Substitutions in a minibinder against a Clostridium MarR regulator

The target is a MarR family winged helix-turn-helix transcriptional regulator from Clostridium.

Target sequence: MRSSKEFNEHILLGRLESKIYYEWCQKKGISYSLLQILDLLYEYPDGVEAKFISETMFIYKQTLTGLLKQLHNNGYIKTEKDIIDKRRKLISLTDKGTIYVESILNDLYKKEDLVFNCLNDEEKITFNKLYKKIVTNLQKELGEESE

Starting binder sequence: MSLVEELKEAARKGYKLAAARLMVRLISEGASEEEVRSLLRFVARQMSEYDLQEFMEKAKIAQKSALRRGRVTEEQVEAFRRLLDEVAEEAARQ

This is the structural model for those sequences.
């Protein structure tokens, strides 16, 4: 049930944003899921658990397992025991994987910075504040606490 | 291709994490302070002020990880920190 013209526009803009990212990924020969995994591994160069990836990216385990196997077979990731907690296994980029990821992400991040800079500093803060308000209420109404 | 040439190529492309990891690897393999200084100056010439700052932060993280894994000594970490500060100061004057 649609209750407002403004909310319908918000949904349509979200669909357009997703389409733009998917088409960009297609041009790069990667999936959107792969892009998300590479972005996360680049953010955490000391490594993360597979569980952290699946929970953060909301990716089905079968899809994640397949993508990690692909990255491993290409020599882009490695798995090592955590030095601090040796019960944990950490996934991180290899040197080869770091070069591969930077060849993709440097271009994307530069373009994303240009896009976001269409807003001034006050607009950036306000945009994120309002968006956080919506996301928080989505969690409230659609999340587990509304059982 | 040598590790030095790989580092220079990564720096030319603005690949901050790759260049940082290669630098720390060169240190762990016994590169002299003079060699490291020369390479840091090369990196500083290839990168913008913002990219250089990110490179230096990633290099500090990579060296802490190498220290924890026993691949470099505390003396090597301190020498490298001193060189990073030296090159950062030089770059800021230009």
């Amino acid at each position: 049930m649609r209750s407002s013209k403004e909310f319908n526009e918000h949904i349509l803009l979200g669909r357009l944003e997703s389409k733009i990212y998917y088409e960009w990924c297609q041009k790069k020969g990667i999936s959107y899921s792969l892009l998300q995994i590479l972005d996360l591994l680049y953010e955490y160069p000391d490594g993360v658990e597979a569980k952290f990836i699946s929970e953060t990216m909301f990716i089905y385990k079968q899809t994640l397992t397949g993508l990690l196997k692909q990255l491993h077979n290409n020599g882009y990731i490695k798995t090592e025991k955590d030095i601090i907690d040796k019960r944990r296994k950490l996934i991180s980029l290899t040197d080869k994987g770091t070069i591969y990821v930077e060849s993709i992400l440097n271009d994307l991040y530069k373009k994303e910075d240009l896009v976001f800079n269409c807003l001034n500093d006050e607009e950036k803060i306000t945009f994120n504040k309002l968006y956080k308000k919506i996301v928080t209420n989505l969690q409230k109404e659609l999340g587990e606490e509304s059982e | 291709m040598s590790l030095v040439e790989e580092l220079k190529e990564a720096a030319r492309k603005g690949y901050k994490l790759a260049a940082a990891r290669l630098m720390v690897r060169l240190i762990s393999e016994g590169a002299s302070e003079e060699e490291v200084r020369s390479l840091l100056r090369f990196v500083a010439r290839q990168m913008s002020e913002y990219d250089l700052q990110e490179f230096m932060e990633k290099a500090k993280i990579a060296q802490k990880s190498a220290l924890r894994r026993g691949r470099v000594t505390e003396e090597q970490v301190e020498a490298f920190r001193r060189l990073l500060d030296e090159v950062a100061e030089e770059a800021a004057r230009q």

All structures and binding effects here are model predictions, and experiments might show something different.

Q: Is the binder mutant Val43Ala + Lys58Arg + Leu84Tyr predicted to bind less or more avidly than the starting design?

A: Far less avidly, with no reliable binding pose. Binder Lys58 only grazes target Tyr42, and Val43 and Leu84 make no lasting contact, so the interface does not explain the loss. Changing the size of these two hydrophobic residues may disturb the binder's own fold.

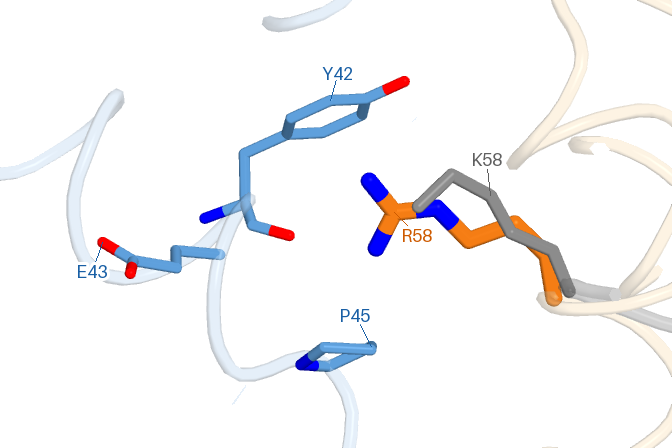
Lys58Arg on the earlier design's pose near target Tyr42, Glu43 and Pro45, with the old side chain gray, the new one orange and target residues blue. These views use one predicted model apiece and draw its polar contacts as dashes; the text counts only contacts that most of the models share.

Q: Is Lys16Arg + Glu54Pro + Arg68Glu likely to harm binding?

A: No, it is likely about neutral, and the starting design stays. Binder Arg16 keeps the backbone hydrogen bond to target Glu102, Pro54 gives up a faint touch on target Tyr42, and Glu68 loses the salt bridge to target Asp46. New contacts may compensate: binder Tyr50 meets target Lys110 and Asp113, and binder Asp51 pairs with Lys110.

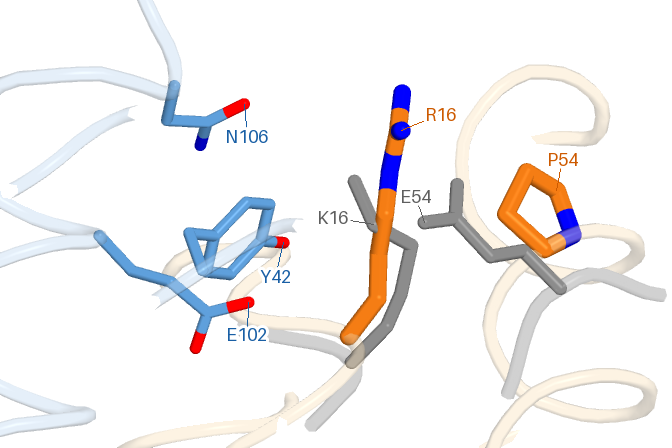
Lys16Arg and Glu54Pro with target Tyr42, Glu102 and Asn106.

Q: Is Lys16Glu + Arg25Lys + Glu54Gln a predicted gain or loss for binding?

A: Seemingly a large loss, and the complex cannot be modelled with confidence. Binder position 16 bonds through its backbone to target Glu102, so an acid here might be repelled. The shorter Lys25 could also weaken Arg25's salt bridge to target Asp95, while Gln54 replaces a residue with little contact.

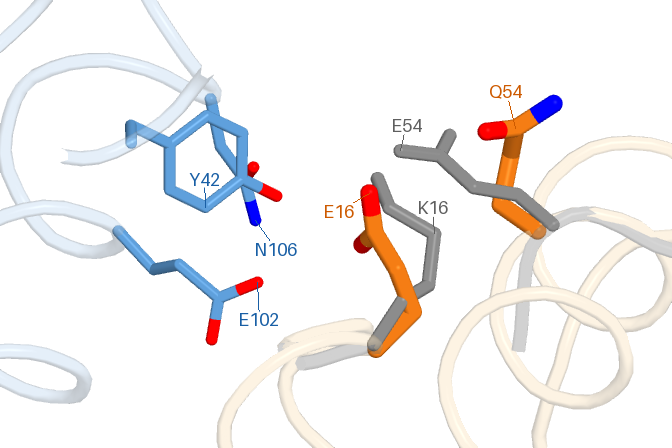
Lys16Glu and Glu54Gln on the earlier design's pose, with target Tyr42, Glu102 and Asn106.

Q: Does Tyr15Trp + Leu17Met + Arg69Lys leave predicted binding unchanged?

A: No, it falls sharply, leaving the pose uncertain. Binder Tyr15 lies against target Ile99, Glu102, Ser103 and Asn106, and binder Leu17 against target Tyr42, Pro45 and Thr98. A larger ring and a more flexible chain may fit these surfaces poorly. Lys69 also puts Arg69's salt bridge to target Glu80 at risk.

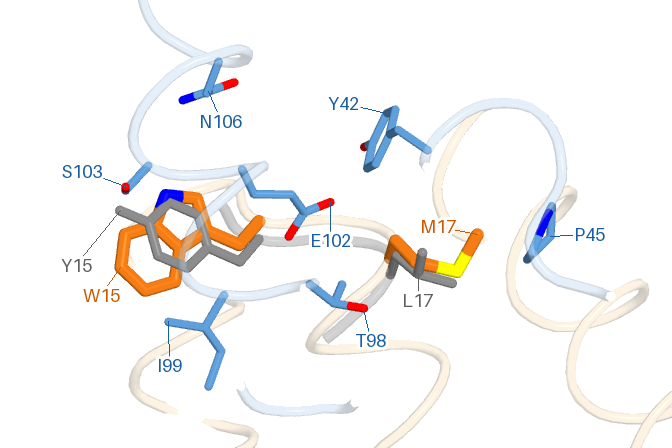
Leu17Met and Tyr15Trp with target Tyr42, Pro45, Thr98, Ile99, Glu102, Ser103 and Asn106.

Q: Is Lys16Arg + Ala18Glu + Arg21Lys expected to bind less or more avidly than the best design so far?

A: Much less avidly, and no convincing pose emerges. Binder Arg21 donates hydrogen bonds to target Thr98 and the backbone of Leu93, which lysine could alter. Arg16 has already been tolerated in one mutant. Glu18 is a plausible culprit, because it adds negative charge where the binder's backbone meets target Glu102.

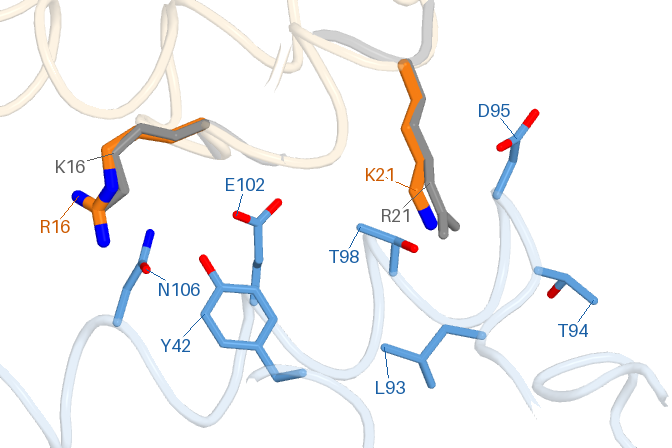
Arg21Lys and Lys16Arg on the earlier design's pose, with target Tyr42, Leu93, Asp95, Thr98 and Glu102.

Q: Is Tyr15Gln + Lys16Leu + Lys58Pro likely to be harmful to binding?

A: Yes, likely very harmful, with no dependable placement on the target. Gln15 removes the binder ring that covers the target helix from Ile99 to Asn106, and Leu16 puts a hydrophobic group beside target Glu102. Pro58 may also distort the binder's fourth helix, since proline lacks a backbone amide hydrogen.

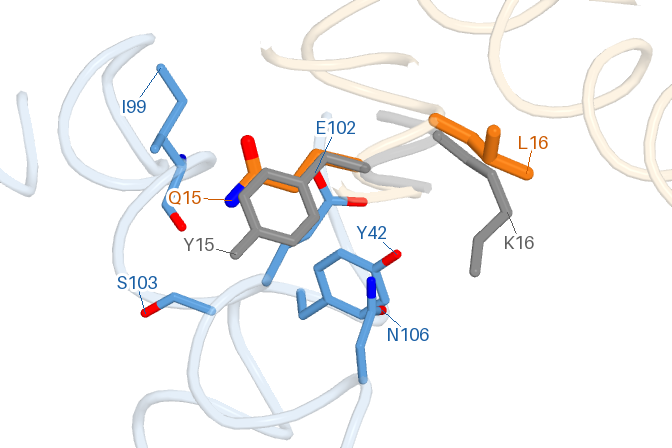
Tyr15Gln and Lys16Leu on the earlier design's pose, with target Ile99, Glu102, Ser103 and Asn106.

Q: Does the model count Lys16Gln + Glu74Asp + Glu89Ala as a gain or a loss?

A: Seemingly a heavy loss, and the binding arrangement is unresolved. Binder Glu74 and Glu89 have no stable contact with the target, and Lys16 bonds to target Glu102 through backbone that glutamine shares. The contacts offer no clear explanation.

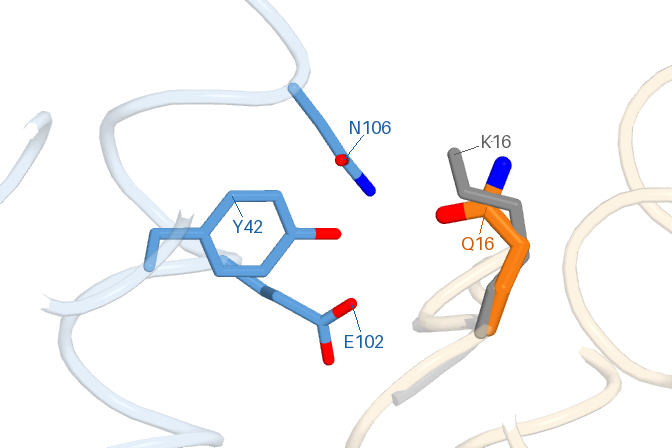
Lys16Gln on the earlier design's pose, with target Tyr42, Glu102 and Asn106.

Q: Does Ala18Thr + Arg21Tyr + Arg69Leu leave computed binding as it is?

A: No, it drops steeply, and no trustworthy pose remains. The binder loses the arginine that bonds to target Leu93 and Thr98 and the one that pairs with target Glu80. Removing both charges may be costly on these acidic patches. Branched Thr18 could also unsettle the helix start that meets target Glu102.

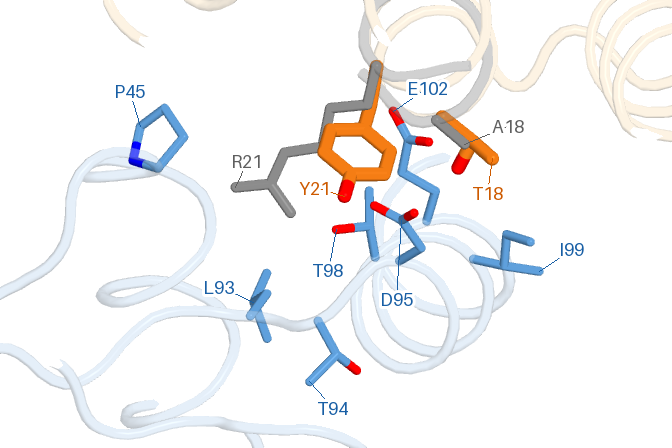
Arg21Tyr and Ala18Thr on the earlier design's pose, with target Leu93, Asp95, Thr98, Ile99 and Glu102.

Q: Is Leu17Asn + Lys58Asp + Ser65Pro predicted to bind less or more avidly than the best design so far?

A: Far less avidly, without a credible pose. Polar Asn17 probably suits target Tyr42, Pro45 and Thr98 less well than leucine does. Binder positions 58 and 65 only brush target Tyr42 and Asp46, respectively, but aspartate and proline could both destabilize their helix.

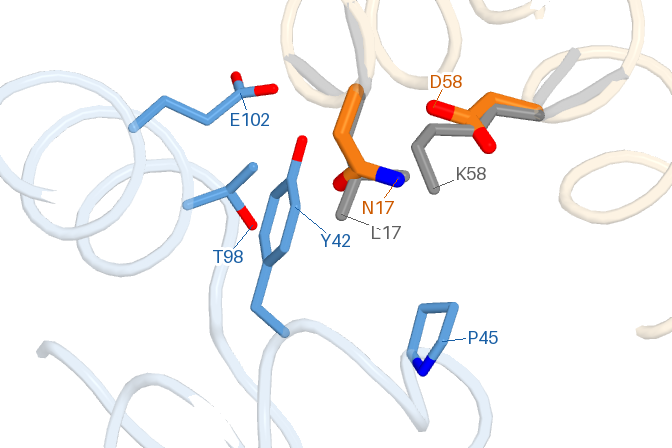
Leu17Asn and Lys58Asp on the earlier design's pose, with target Tyr42, Pro45, Thr98 and Glu102.

Q: Is Tyr15Arg + Leu17Asn + Arg25Lys likely to hurt binding?

A: Yes, likely severely, and the model cannot settle on a pose. Binder Tyr15 and Leu17 cover the target surface around Ile99 and Tyr42, and polar replacements presumably forfeit much of that packing. Lys25 also changes the partner of target Asp95, so no single cause stands out.

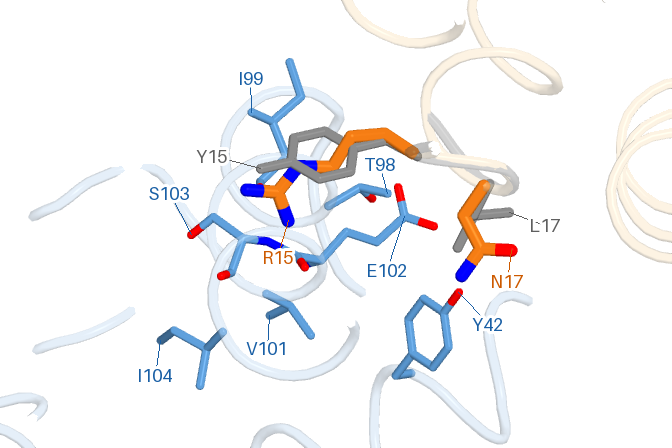
Leu17Asn and Tyr15Arg on the earlier design's pose, with target Tyr42, Thr98, Ile99, Glu102 and Ser103.

Q: Is Lys16Ser + Tyr50Phe + Glu54Arg a gain or a loss for predicted binding?

A: Seemingly a large gain, and all three substitutions carry forward as the best design so far. Binder Ser16 keeps the backbone bond to target Glu102. Phe50 rests against target Tyr109, Lys110 and Asp113, where Tyr50 had no lasting contact. Arg54 lies against target Tyr42 and Tyr109, whereas Glu54 only skimmed Tyr42. Arginine's flat, charged end generally suits aromatic rings.

Binder Asp51 also pairs with target Lys110, and binder Lys58 bonds to the backbone of target Tyr42, although binder Arg25 loses its bridge to target Asp95. The broader grip of the fourth helix probably explains the gain, but no substitution is tested alone.

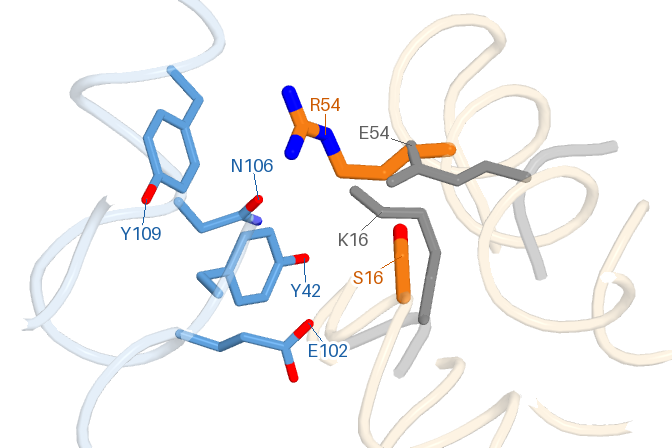
Lys16Ser and Glu54Arg with target Tyr42, Glu102, Asn106 and Tyr109.

Q: Does Arg54Glu + Arg68Asp + Arg69Gln leave modelled binding unchanged?

A: No, it goes far down, and the pose becomes unreliable. The binder loses the arginines that meet target Tyr42 and Tyr109, Asp46, and Glu80. An acid at 68 has been tolerated once, so the combined loss of positive charge and tyrosine packing is a likelier explanation than that position alone.

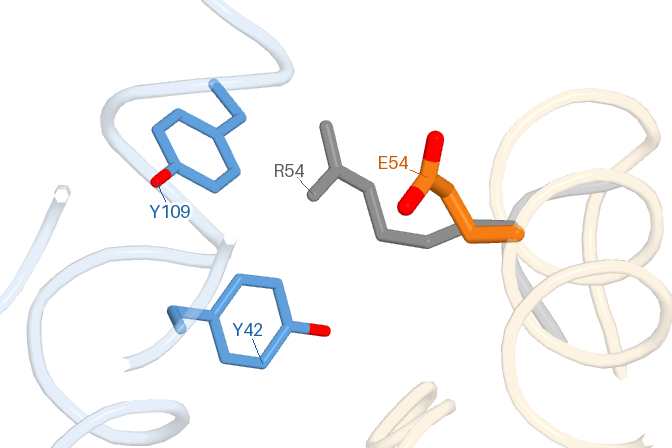
Arg54Glu with target Tyr42 and Tyr109.

Q: Is Lys13Arg + Ser16Gln + Ala18Glu expected to bind less or more avidly than the best design so far?

A: Much less avidly, with no well-defined complex. Binder Lys13 has only marginal contact with target Asn106, while positions 16 and 18 both bond to target Glu102. Glu18 may again be repelled, but Gln16 has also appeared in an earlier losing mutant, so the blame is uncertain.

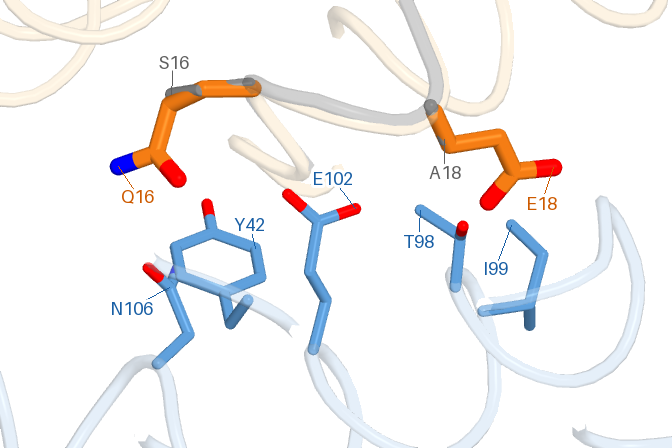
Ala18Glu and Ser16Gln on the earlier design's pose, with target Thr98, Ile99, Glu102 and Asn106.

Q: Is Ala18Gly + Phe50Leu + Arg68His likely to be harmful to binding?

A: Yes, likely very harmful. Binder Gly18 keeps the backbone bond to target Glu102, but Leu50 loses the ring's contacts with target Tyr109, Lys110 and Asp113, and His68 loses the bridge to target Asp46. Binder Gly14 also lets go of target Asn106, Leu17 leaves target Pro45, and Arg21 approaches the like charge of target Lys78. Several parts of the interface seem to loosen together.

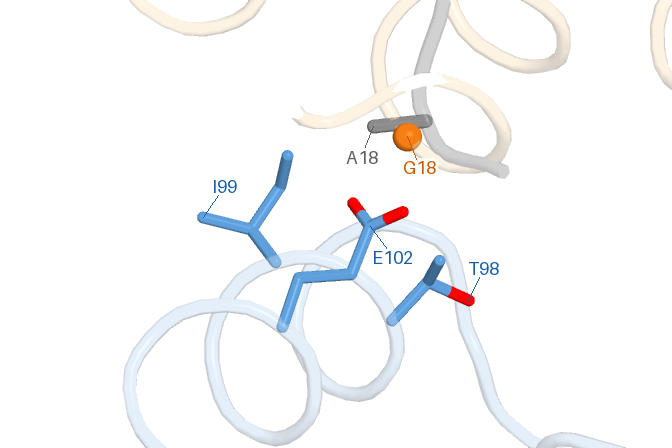
Ala18Gly with target Thr98, Ile99 and Glu102.

Q: Does Ala18Gln + Arg21Lys + Leu40Ile come out as a predicted gain or loss?

A: Seemingly a gain, and this mutant becomes the best design so far, with all three substitutions kept. Binder Gln18 retains the backbone bond to target Glu102 and adds contact with target Asp95 and Ile99. Lys21 trades hydrogen bonds to the backbone of target Pro45 and Leu93 for a salt bridge to Asp95, still bonding to Thr98. Position 40 stays off the interface.

Lys21 appeared earlier in a losing mutant with Glu18. Glutamine may offer similar reach without repelling the target's acids, though the two mutants differ elsewhere too.

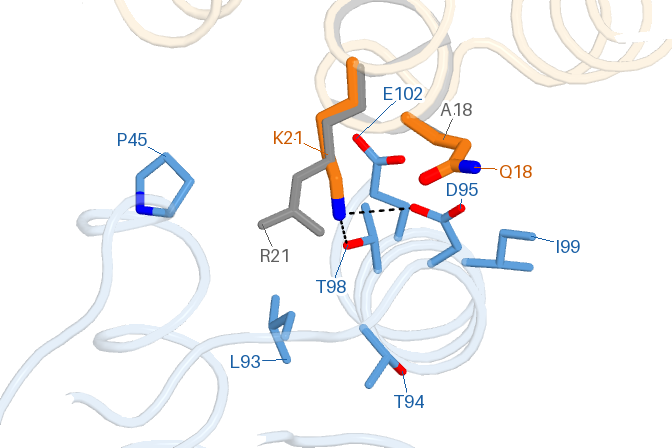
Arg21Lys and Ala18Gln with target Pro45, Leu93, Asp95, Thr98, Ile99 and Glu102.

Q: Does Phe50Leu + Arg68Asp + Arg69Tyr leave predicted binding where it is?

A: No, it falls a long way. Binder Leu50 keeps only target Asp113 among phenylalanine's partners, and Asp68 loses the bridge to target Asp46. Tyr69 touches target Ile83, as Arg69 does. Binder Arg54 also loses target Tyr42, and binder Ser65 its hydrogen bond to Asp46, suggesting a weaker hold along the fourth helix.

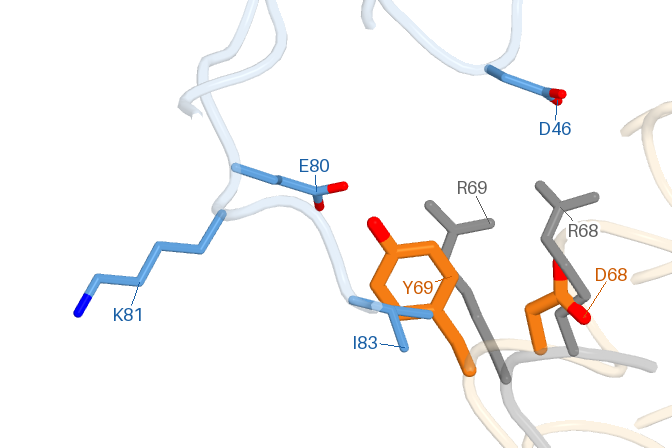
Arg69Tyr and Arg68Asp with target Asp46, Glu80, Lys81 and Ile83.

Q: Is Gln18Val + Arg54Phe + Arg69Met computed to bind less or more avidly than the best design so far?

A: Far less avidly, although most contacts survive. Binder Phe54 still meets target Tyr42 and Tyr109, and Met69 still meets target Ile83. Val18 keeps target Ile99 and Glu102 but exchanges Asp95 for Thr98, and binder Lys21 loses its bridge to Asp95. That loss and the removal of two positive charges may matter, suggesting that hydrophobic contact alone is insufficient.

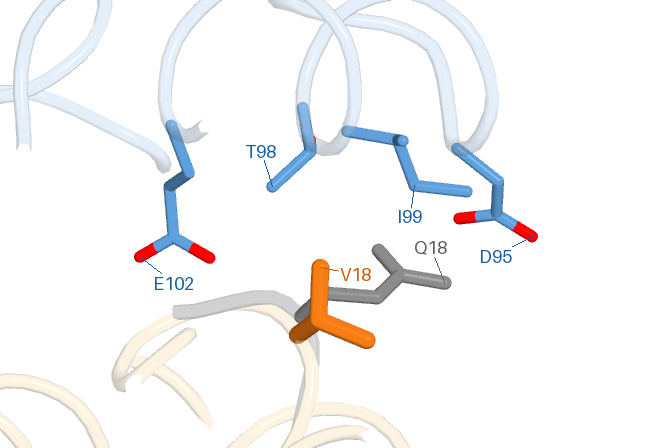
Gln18Val with target Asp95, Thr98, Ile99 and Glu102.

Q: Is Leu17Phe + Lys21Arg + Phe50Leu likely to harm binding?

A: Yes, likely by a wide margin, and the binder shifts position. Its Phe17 touches target Tyr42 and Tyr109 but loses Pro45, Thr98 and the backbone bond to Glu102. Arg21 pairs with target Glu102 instead of Asp95, and Leu50 slides toward target Asp113 and Asn117. The ring at 17 may be too bulky for leucine's site, displacing its neighbors.

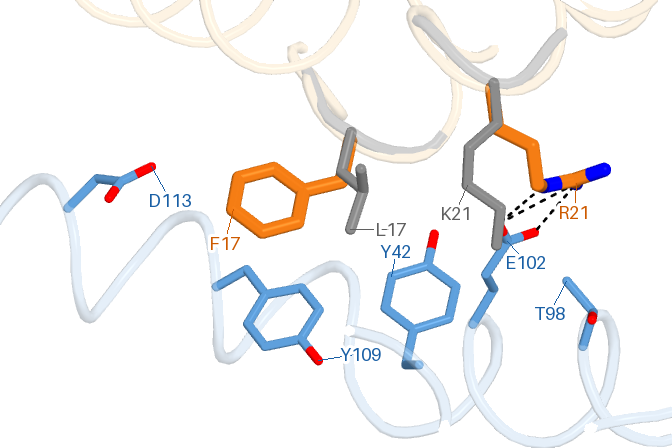
Leu17Phe and Lys21Arg, with the old binder laid onto the new pose, near target Tyr42, Thr98, Glu102, Tyr109 and Asp113.

The best design overall carries Lys16Ser + Ala18Gln + Arg21Lys + Leu40Ile + Tyr50Phe + Glu54Arg. It is predicted to bind far better than the start, with a confidently modelled interface.

Final binder sequence: MSLVEELKEAARKGYSLQAAKLMVRLISEGASEEEVRSLIRFVARQMSEFDLQRFMEKAKIAQKSALRRGRVTEEQVEAFRRLLDEVAEEAARQ

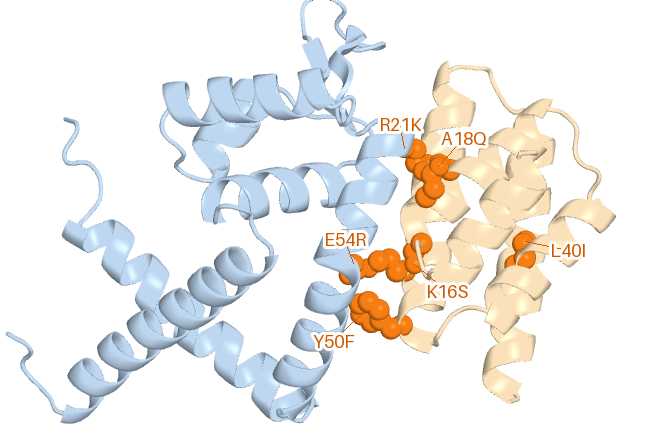
The final complex, with the target pale blue, the binder pale orange and side chains that differ from the start as orange spheres.

The predictions favor a binder whose backbone at positions 16 to 18 bonds to target Glu102, flanked by Tyr15 against target Glu102 and Ser103 and by Gly14 bonding to target Asn106. They favor small Ser16, leucine at 17 against target Tyr42, Pro45 and Thr98, neutral, polar Gln18 against target Ile99, and positive Lys21 and Arg25 facing target Asp95.

Along the binder's fourth helix, they favor aromatic Phe50 by target Tyr109, acidic Asp51 opposite target Lys110, Arg54 against target Tyr42 and Tyr109, and Lys58 at Tyr42. Binder Ser65 and Arg68 meet target Asp46, though that salt bridge seems less essential, and Arg69 rests on target Ile83.

Since every mutant combines substitutions, the warnings are inferences. The predictions disfavor acids near target Glu102, replacing binder Tyr15 or Leu17, shrinking Phe50 to leucine, and stripping several positive charges from the binding face.